The target is a bacterial response regulatory domain-containing protein.

Target sequence: MEKGYILVAEDDPVLREVYVKKFSIAGYKIHTANNGEETLTAIEQETPDLLLLDINMPVMDGFSVLEKFPKEERTFPIILLTNFGDDKNRARGEELGADDYFIKSQMTMRKLLEMVDDLMKARRYWNK

Starting minibinder sequence: MTFAERLREELLRRAQEVIDTKGGELRRIGQEYFRLAERTSDEDIADLFVQGQAFTKVARAAQ

The predicted pose of the binder on its target:
Amino acid sequence: MEKGYILVAEDDPVLREVYVKKFSIAGYKIHTANNGEETLTAIEQETPDLLLLDINMPVMDGFSVLEKFPKEERTFPIILLTNFGDDKNRARGEELGADDYFIKSQMTMRKLLEMVDDLMKARRYWNK
Amino acid sequence: MTFAERLREELLRRAQEVIDTKGGELRRIGQEYFRLAERTSDEDIADLFVQGQAFTKVARAAQ
């Protein structure tokens, strides 16, 4: 049984490897994108079941990607990946409809896996 | 080389990059991450790498 498809938008190649390793071991299909434009292309090619979206990307940042997928117009949750838990970025993400936040400096990969698992379980329940 | 060993080596390199930044606070943070990278278990090194990435980005933007 397929656990779902996660797309990860992250410009750091080594950090992308961490996400691929952790989520693949957990049984997810996972693809990566290096910047906001690649993220949009990847979504167009295959709609993900969940998007992990880094805010601080070159070329096109994560907020610009989020703006293109208003919560009522998309079928997948978006978790914003942030470096620090600053209130301005959190407030802007909430305004733009992000479903949750992962704060790299304060949280663990175990917590991120739990957040993803929870959102994916809720999705499967409502899509049956 | 294991994935954990690769992460540890990369984190050590990135911590040194942060140390080499001429901001006093960033230097102190980089030194802390260097010590942590030397001592953190293979099981926990990925979490440390994710946590340290924010400071690597700050150091690179300052260059």
């Amino acid at each position: 049984m397929e656990k779902g498809y996660i797309l990860v938008a992250e410009d750091d190649p080594v950090l992308r490897e961490v996400y691929v390793k952790k989520f693949s071991i957990a049984g997810y299909k996972i693809h990566t994108a290096n910047n906001g434009e690649e993220t949009l292309t990847a979504i167009e090619q295959e709609t993900p079941d969940l998007l992990l979206l880094d805010i601080n990307m070159p070329v096109m940042d994560g907020f610009s990607v989020l703006e293109k997928f208003p919560k009522e117009e998309r079928t997948f949750p978006i978790i914003l990946l942030t470096n620090f838990g600053d209130d301005k970025n959190r407030a802007r993400g909430e305004e733009l409809g992000a479903d949750d936040y992962f704060i790299k400096s304060q949280m663990t990969m175990r917590k991120l896996l739990e957040m993803v698992d929870d959102l994916m379980k809720a999705r499967r329940y409502w899509n049956k | 080389m294991t994935f954990a060993e690769r992460l540890r080596e990369e984190l050590l390199r990135r911590a040194q990059e942060v140390i080499d930044t001429k901001g006093g606070e960033l230097r102190r943070i980089g030194q802390e991450y260097f010590r942590l990278a030397e001592r953190t278990s293979d099981e926990d090194i990925a979490d440390l790498f994710v946590q340290g990435q924010a400071f690597t980005k700050v150091a690179r933007a300052a260059q």

All structures and binding effects described here are computed predictions, and none has been measured.

The Q53Y variant is predicted to bind about as strongly as the starting design. In the binder's third helix, Gln53 rests against target Leu15 and hydrogen bonds to target Lys104. Tyrosine replaces that bond with packing against the target's Asp12, Leu15 and Lys104, while binder Lys57 loses its salt bridge to target Asp54. The gains and losses may roughly cancel, and the starting sequence remains the working design.

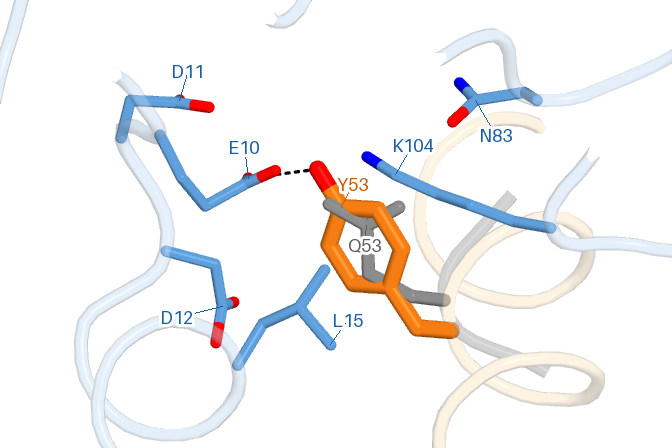
Q53Y near target Asp12, Leu15 and Lys104, with the old side chain in gray, the new one in orange and target residues in blue. These views use one predicted model apiece and draw its polar contacts as dashes; the description keeps to bonds found in a majority of the models.

On the next prediction, A54S would make little difference to binding. Binder Ala54 sits against the target loop residues Asn83 and Phe84, and the more polar serine keeps only Asn83. Binder Phe55 and Val50 lose contact with target Phe84 and Phe102, respectively, but binder Gln53 gains a hydrogen bond to target Asp12, which may compensate. Alanine is retained.

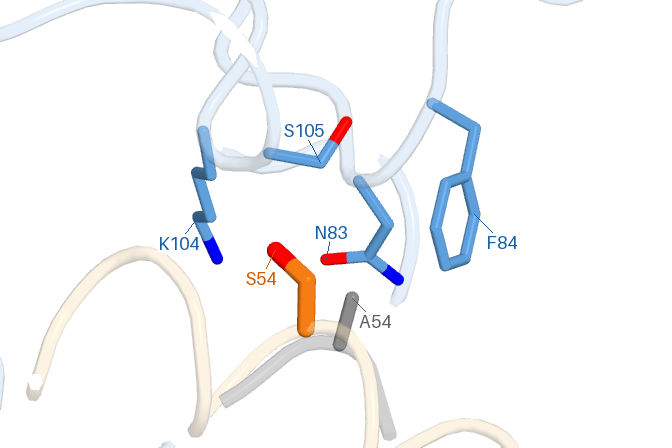
A54S beside target Asn83 and Phe84.

With K57R on the binder, predicted affinity increases. Lys57, in the third helix, forms salt bridges with target Asp11 and Asp54 and a hydrogen bond to the backbone of target Asn56. Arginine keeps these salt bridges, lies against Asn56 and also reaches target Glu10, although it approaches the like charge of target Lys104. Its broad guanidinium group may suit this acidic cluster better than lysine's amine, though that need not make the salt bridges essential. K57R enters the working design.

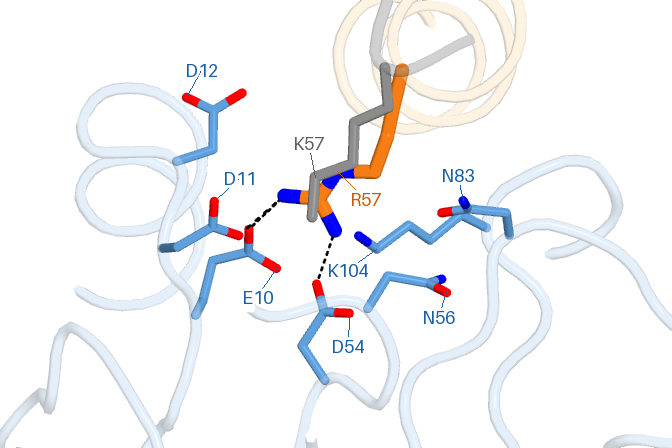
K57R among target Glu10, Asp11, Asp54, Asn56 and Lys104.

A variant combining R14F and Q53L is judged in the model to bind far worse than the working design. Arg14, in the binder's first helix, forms a salt bridge with target Asp12, whereas phenylalanine finds no stable partner. Leucine at 53 still touches target Asp12 and Leu15 but cannot make glutamine's hydrogen bonds to Asp12 and Lys104. Stripping polar partners from Asp12 plausibly outweighs the new contacts of binder Gln51 and Ala54 with target Met107 and Ser105. The effects of the two substitutions cannot be separated, and neither is kept.

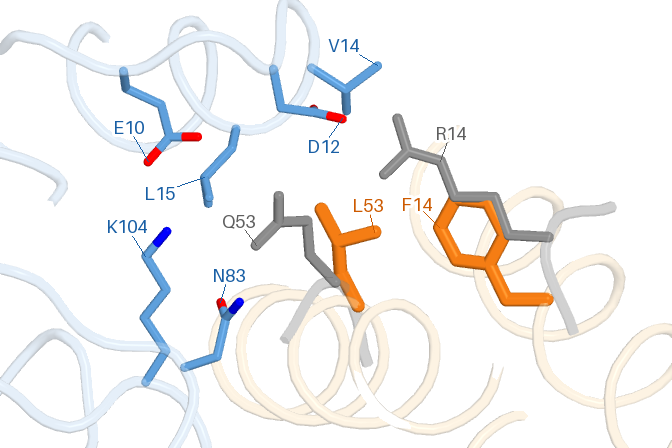
R14F and Q53L near target Asp12, Val14, Leu15 and Lys104.

R57V is expected to leave the binder about equally potent at binding the target. The short, uncharged valine gives up all of arginine's salt bridges and only grazes target Asn83. The contacts do not explain why this costs so little. One possibility is that the ion pairs are largely offset by the cost of shedding water and by repulsion from target Lys104. Arg57 stays.

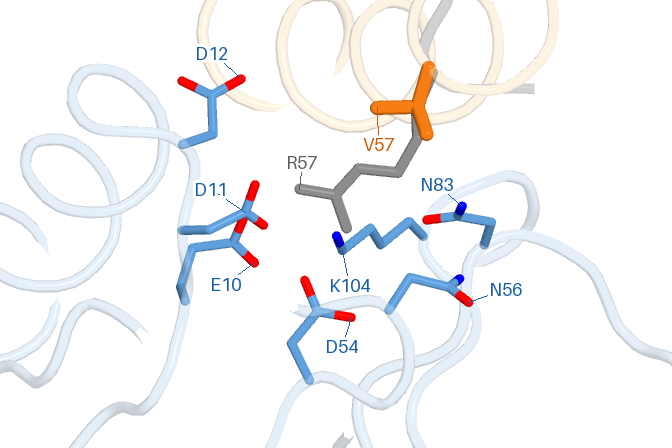
R57V near target Glu10, Asp11, Asp54 and Asn83.

When the binder is changed by F49Y, predicted binding is impaired. Phe49, in the third helix, lies against the hydrophobic target residues Val14 and Leu15. Tyrosine keeps these contacts and adds a hydrogen bond to target Asp12, but binder Gln53 loses target Leu15 and Lys104, and binder Val50 loses target Phe102. The hydroxyl appears to disturb its neighbours by more than its new bond repays, so phenylalanine is retained.

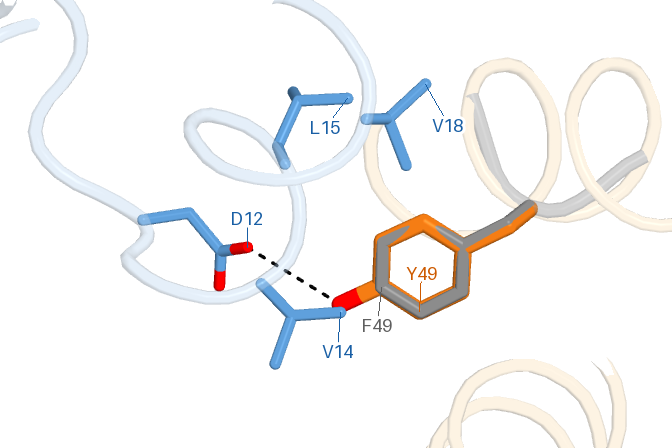
F49Y beside target Asp12, Val14 and Leu15.

The F3W variant is computed to bind about as strongly as the working design. Phe3, near the start of the first helix, covers Glu17, Val18 and Lys21 on a target helix. Tryptophan keeps Val18 and Lys21 but loses Glu17. The site seems to accept either aromatic ring without rewarding extra size, and Phe3 remains.

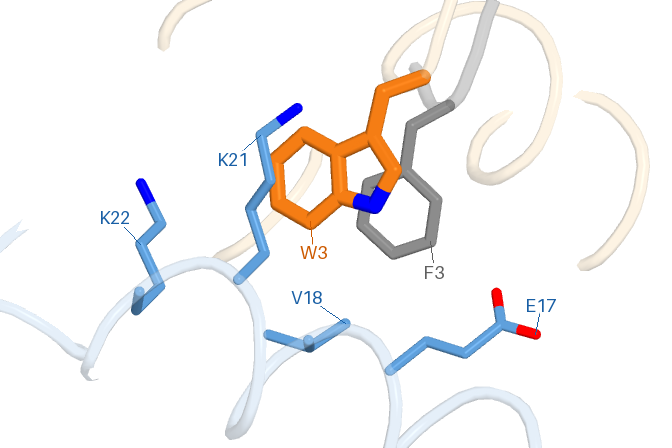
F3W near target Glu17, Val18 and Lys21.

According to the prediction, E25D would leave binding essentially unchanged. Position 25 lies in the binder's second helix, where neither glutamate nor aspartate makes a lasting contact with the target. A neutral result is reasonable for a change that preserves charge away from the interface, and it is not adopted.

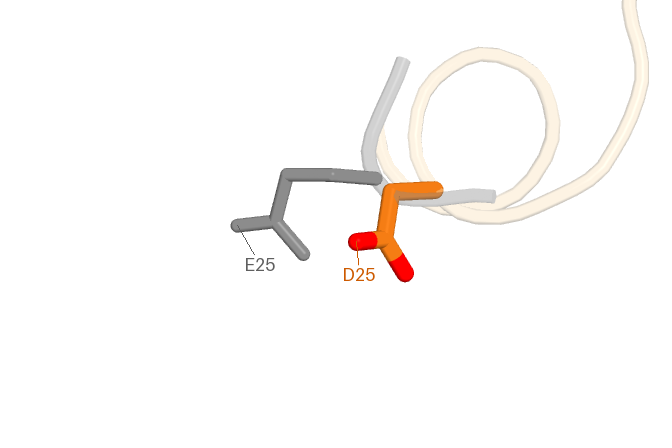
E25D, with no target residue close enough to be drawn.

With Q51Y, modelled affinity decreases relative to the working design. Gln51, in the third helix, touches Ser105 in a target loop, and tyrosine does the same. The contacts therefore do not account for the decline, although a bulky ring may fit this polar spot less well than a flexible amide. Gln51 is kept.

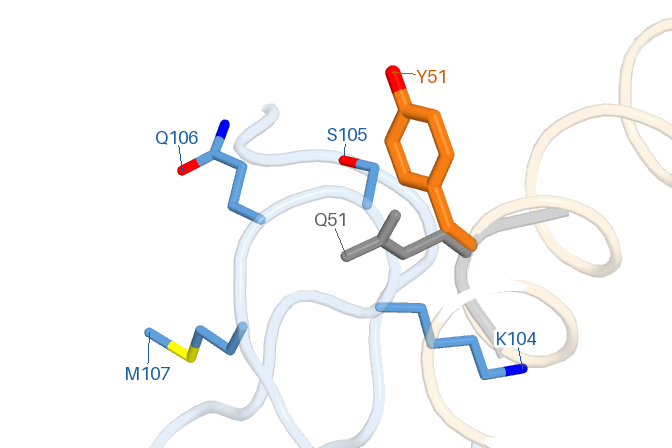
Q51Y beside target Lys104, Ser105, Gln106 and Met107.

The L7M variant is judged worse in predicted binding. Leu7, in the first helix, rests on target Val18, whereas methionine contacts target Val14 instead. Both side chains are hydrophobic, which suggests that shape matters here, with branched leucine fitting better than flexible methionine. The working design keeps leucine.

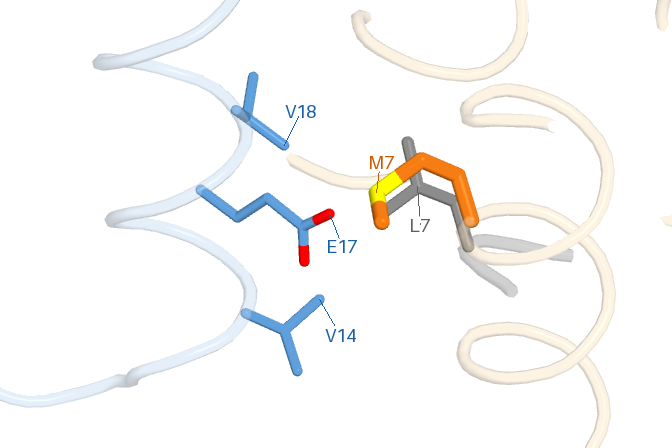
L7M near target Val14 and Val18.

Together, F49Y and R57H are expected to make the binder less potent at binding the target. Tyr49 again lies against target Val14 and Leu15, this time without bonding to Asp12. His57 loses arginine's salt bridges and only brushes target Asn83, and binder Gln53 loses its hydrogen bond to target Lys104. Since F49Y is unfavorable alone and valine is tolerated at 57, the tyrosine may be enough to explain the result, but histidine's share is unknown. Both are discarded.

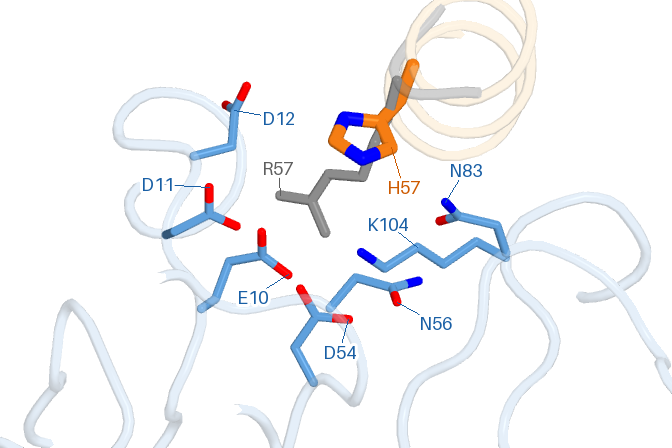
R57H near target Glu10, Asp11, Asp54 and Asn83.

When the binder is changed by A15L and V50I, predicted binding is enhanced. Binder Val50, in the third helix, contacts the target's Leu15, Phe102, Lys104 and Met109. Isoleucine keeps all but Phe102, while binder Gln53 loses its bond to Lys104. Binder position 15, in the first helix, has no persistent target contact as either alanine or leucine. The larger isoleucine may fill its mostly nonpolar site better, or leucine may steady the binder's fold, but the contacts do not settle the matter. Both are carried forward.

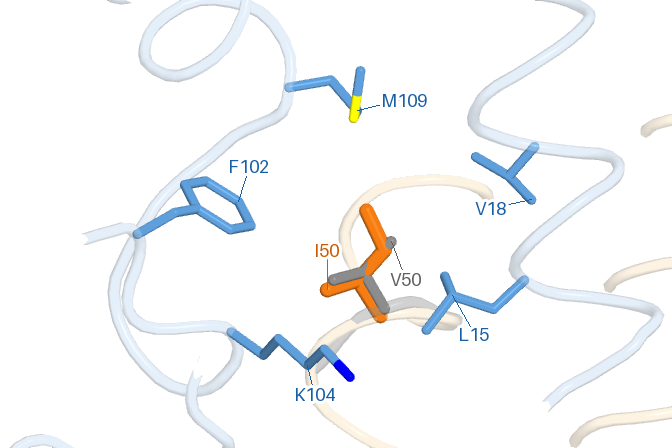
V50I among target Leu15, Phe102, Lys104 and Met109.

The F55E variant is predicted to bind more strongly than the updated working design. Phe55, in the third helix, makes only marginal contact with target Phe84, whereas glutamate lies against both Phe84 and Ser105. Binder Ala54 gains target Ser105, binder Val58 gains target Asn83, and binder Gln53 hydrogen bonds to target Asp12, although binder Arg57 loses a bond to the backbone of target Asn56. Replacing a poorly engaged ring with a flexible polar side chain may let the helix settle against these loops. F55E joins the working design.

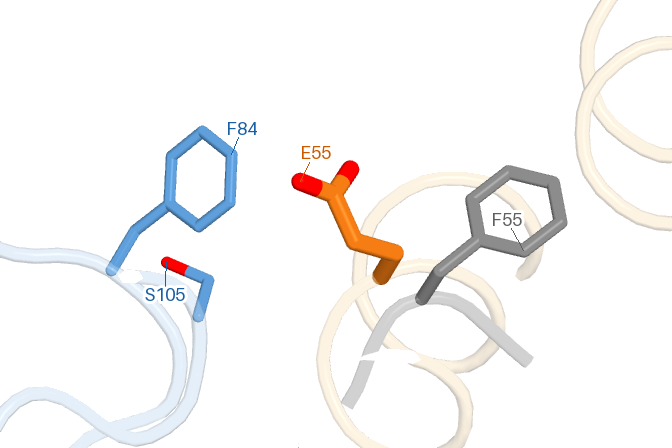
F55E beside target Phe84 and Ser105.

Modelled in this new background, Q53Y would again make little difference to binding. Tyrosine replaces glutamine's hydrogen bond to target Asp12 with packing against that residue and keeps target Leu15. Binder Glu55 loses target Phe84, and binder Arg57 loses its salt bridge to target Asp11. The ring's larger surface may offset these losses, but it brings no advantage, so Gln53 stays.

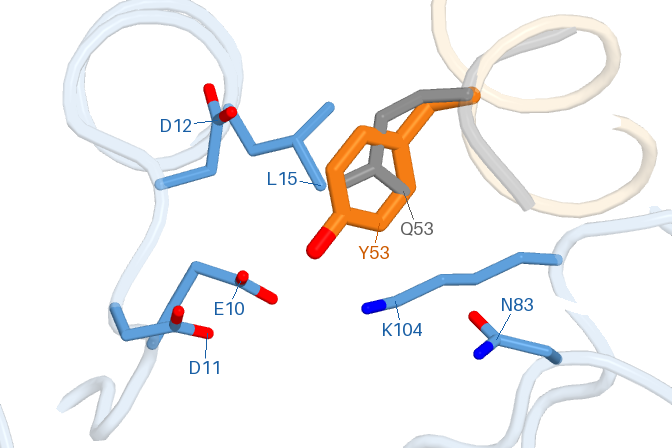
Q53Y near target Asp11, Asp12, Leu15 and Lys104.

With E10D on the binder, computed affinity falls. Binder Glu10, in the first helix, only just reaches target Val14, and the same is true of aspartate. The contacts offer no explanation, but aspartate is a poorer helix former and could destabilize this segment. Glutamate is retained.

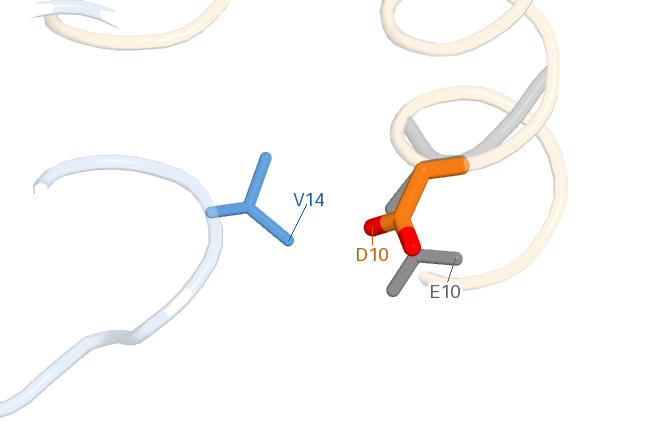
E10D near target Val14.

A variant carrying the reversions I50V and R57K is judged by prediction to bind worse than the working design. Ile50 here contacts target Lys104 and Met109, while valine contacts Leu15 and Lys104 and loses Met109. Arg57 here pairs with target Asp11, and lysine adds a salt bridge to target Asp54 and a hydrogen bond to the backbone of target Asn56. More polar contacts thus do not ensure better predicted binding. The decline agrees with the earlier preference for arginine and may also reflect the lost Met109 contact, but the contributions are not isolated. Neither reversion is kept.

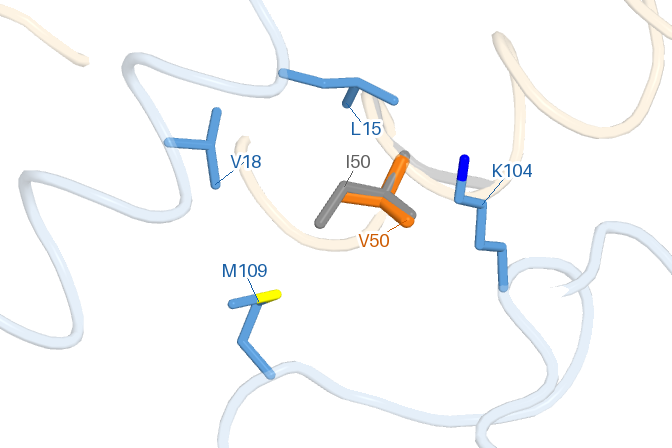
I50V near target Leu15, Lys104 and Met109.

The best design overall carries A15L, V50I, F55E and K57R. It is predicted to bind far better than the starting design, and its interface is modelled with confidence.

Final sequence: MTFAERLREELLRRLQEVIDTKGGELRRIGQEYFRLAERTSDEDIADLFIQGQAETRVARAAQ

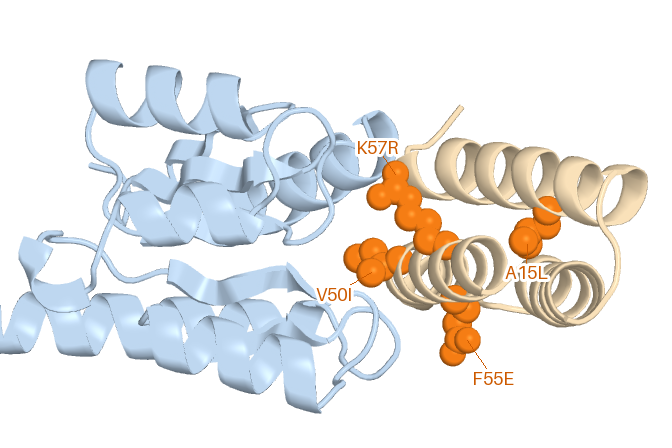
The final complex, with the target in pale blue, the binder in pale orange and side chains that differ from the start as orange spheres.

For this target, the predictions favor a binder whose first and third helices cover the nonpolar patch of target Val14, Leu15 and Val18. This calls for an aromatic residue at binder position 3, leucine at 7 and phenylalanine at 49. Isoleucine at 50, against target Lys104 and Met109, is favored in combination with leucine at binder position 15.

Polar side chains surround this patch. Binder Arg14 and Gln53 engage target Asp12, and position 57 faces target Asp11, where arginine is preferred to lysine although valine does about as well. Binder Arg6 pairs with target Glu17, and binder Asp47 bonds to the backbone of target Met109, but neither is tested by substitution. Against the target loops bearing Asn83, Phe84 and Ser105, the favored binder has glutamine at 51, a small residue at 54 and glutamate at 55, with the untested Val58 alongside.

The predictions argue against tyrosine at binder positions 49 and 51, methionine at 7, aspartate at 10 and, most strongly, replacing Arg14 and Gln53 together with hydrophobic residues.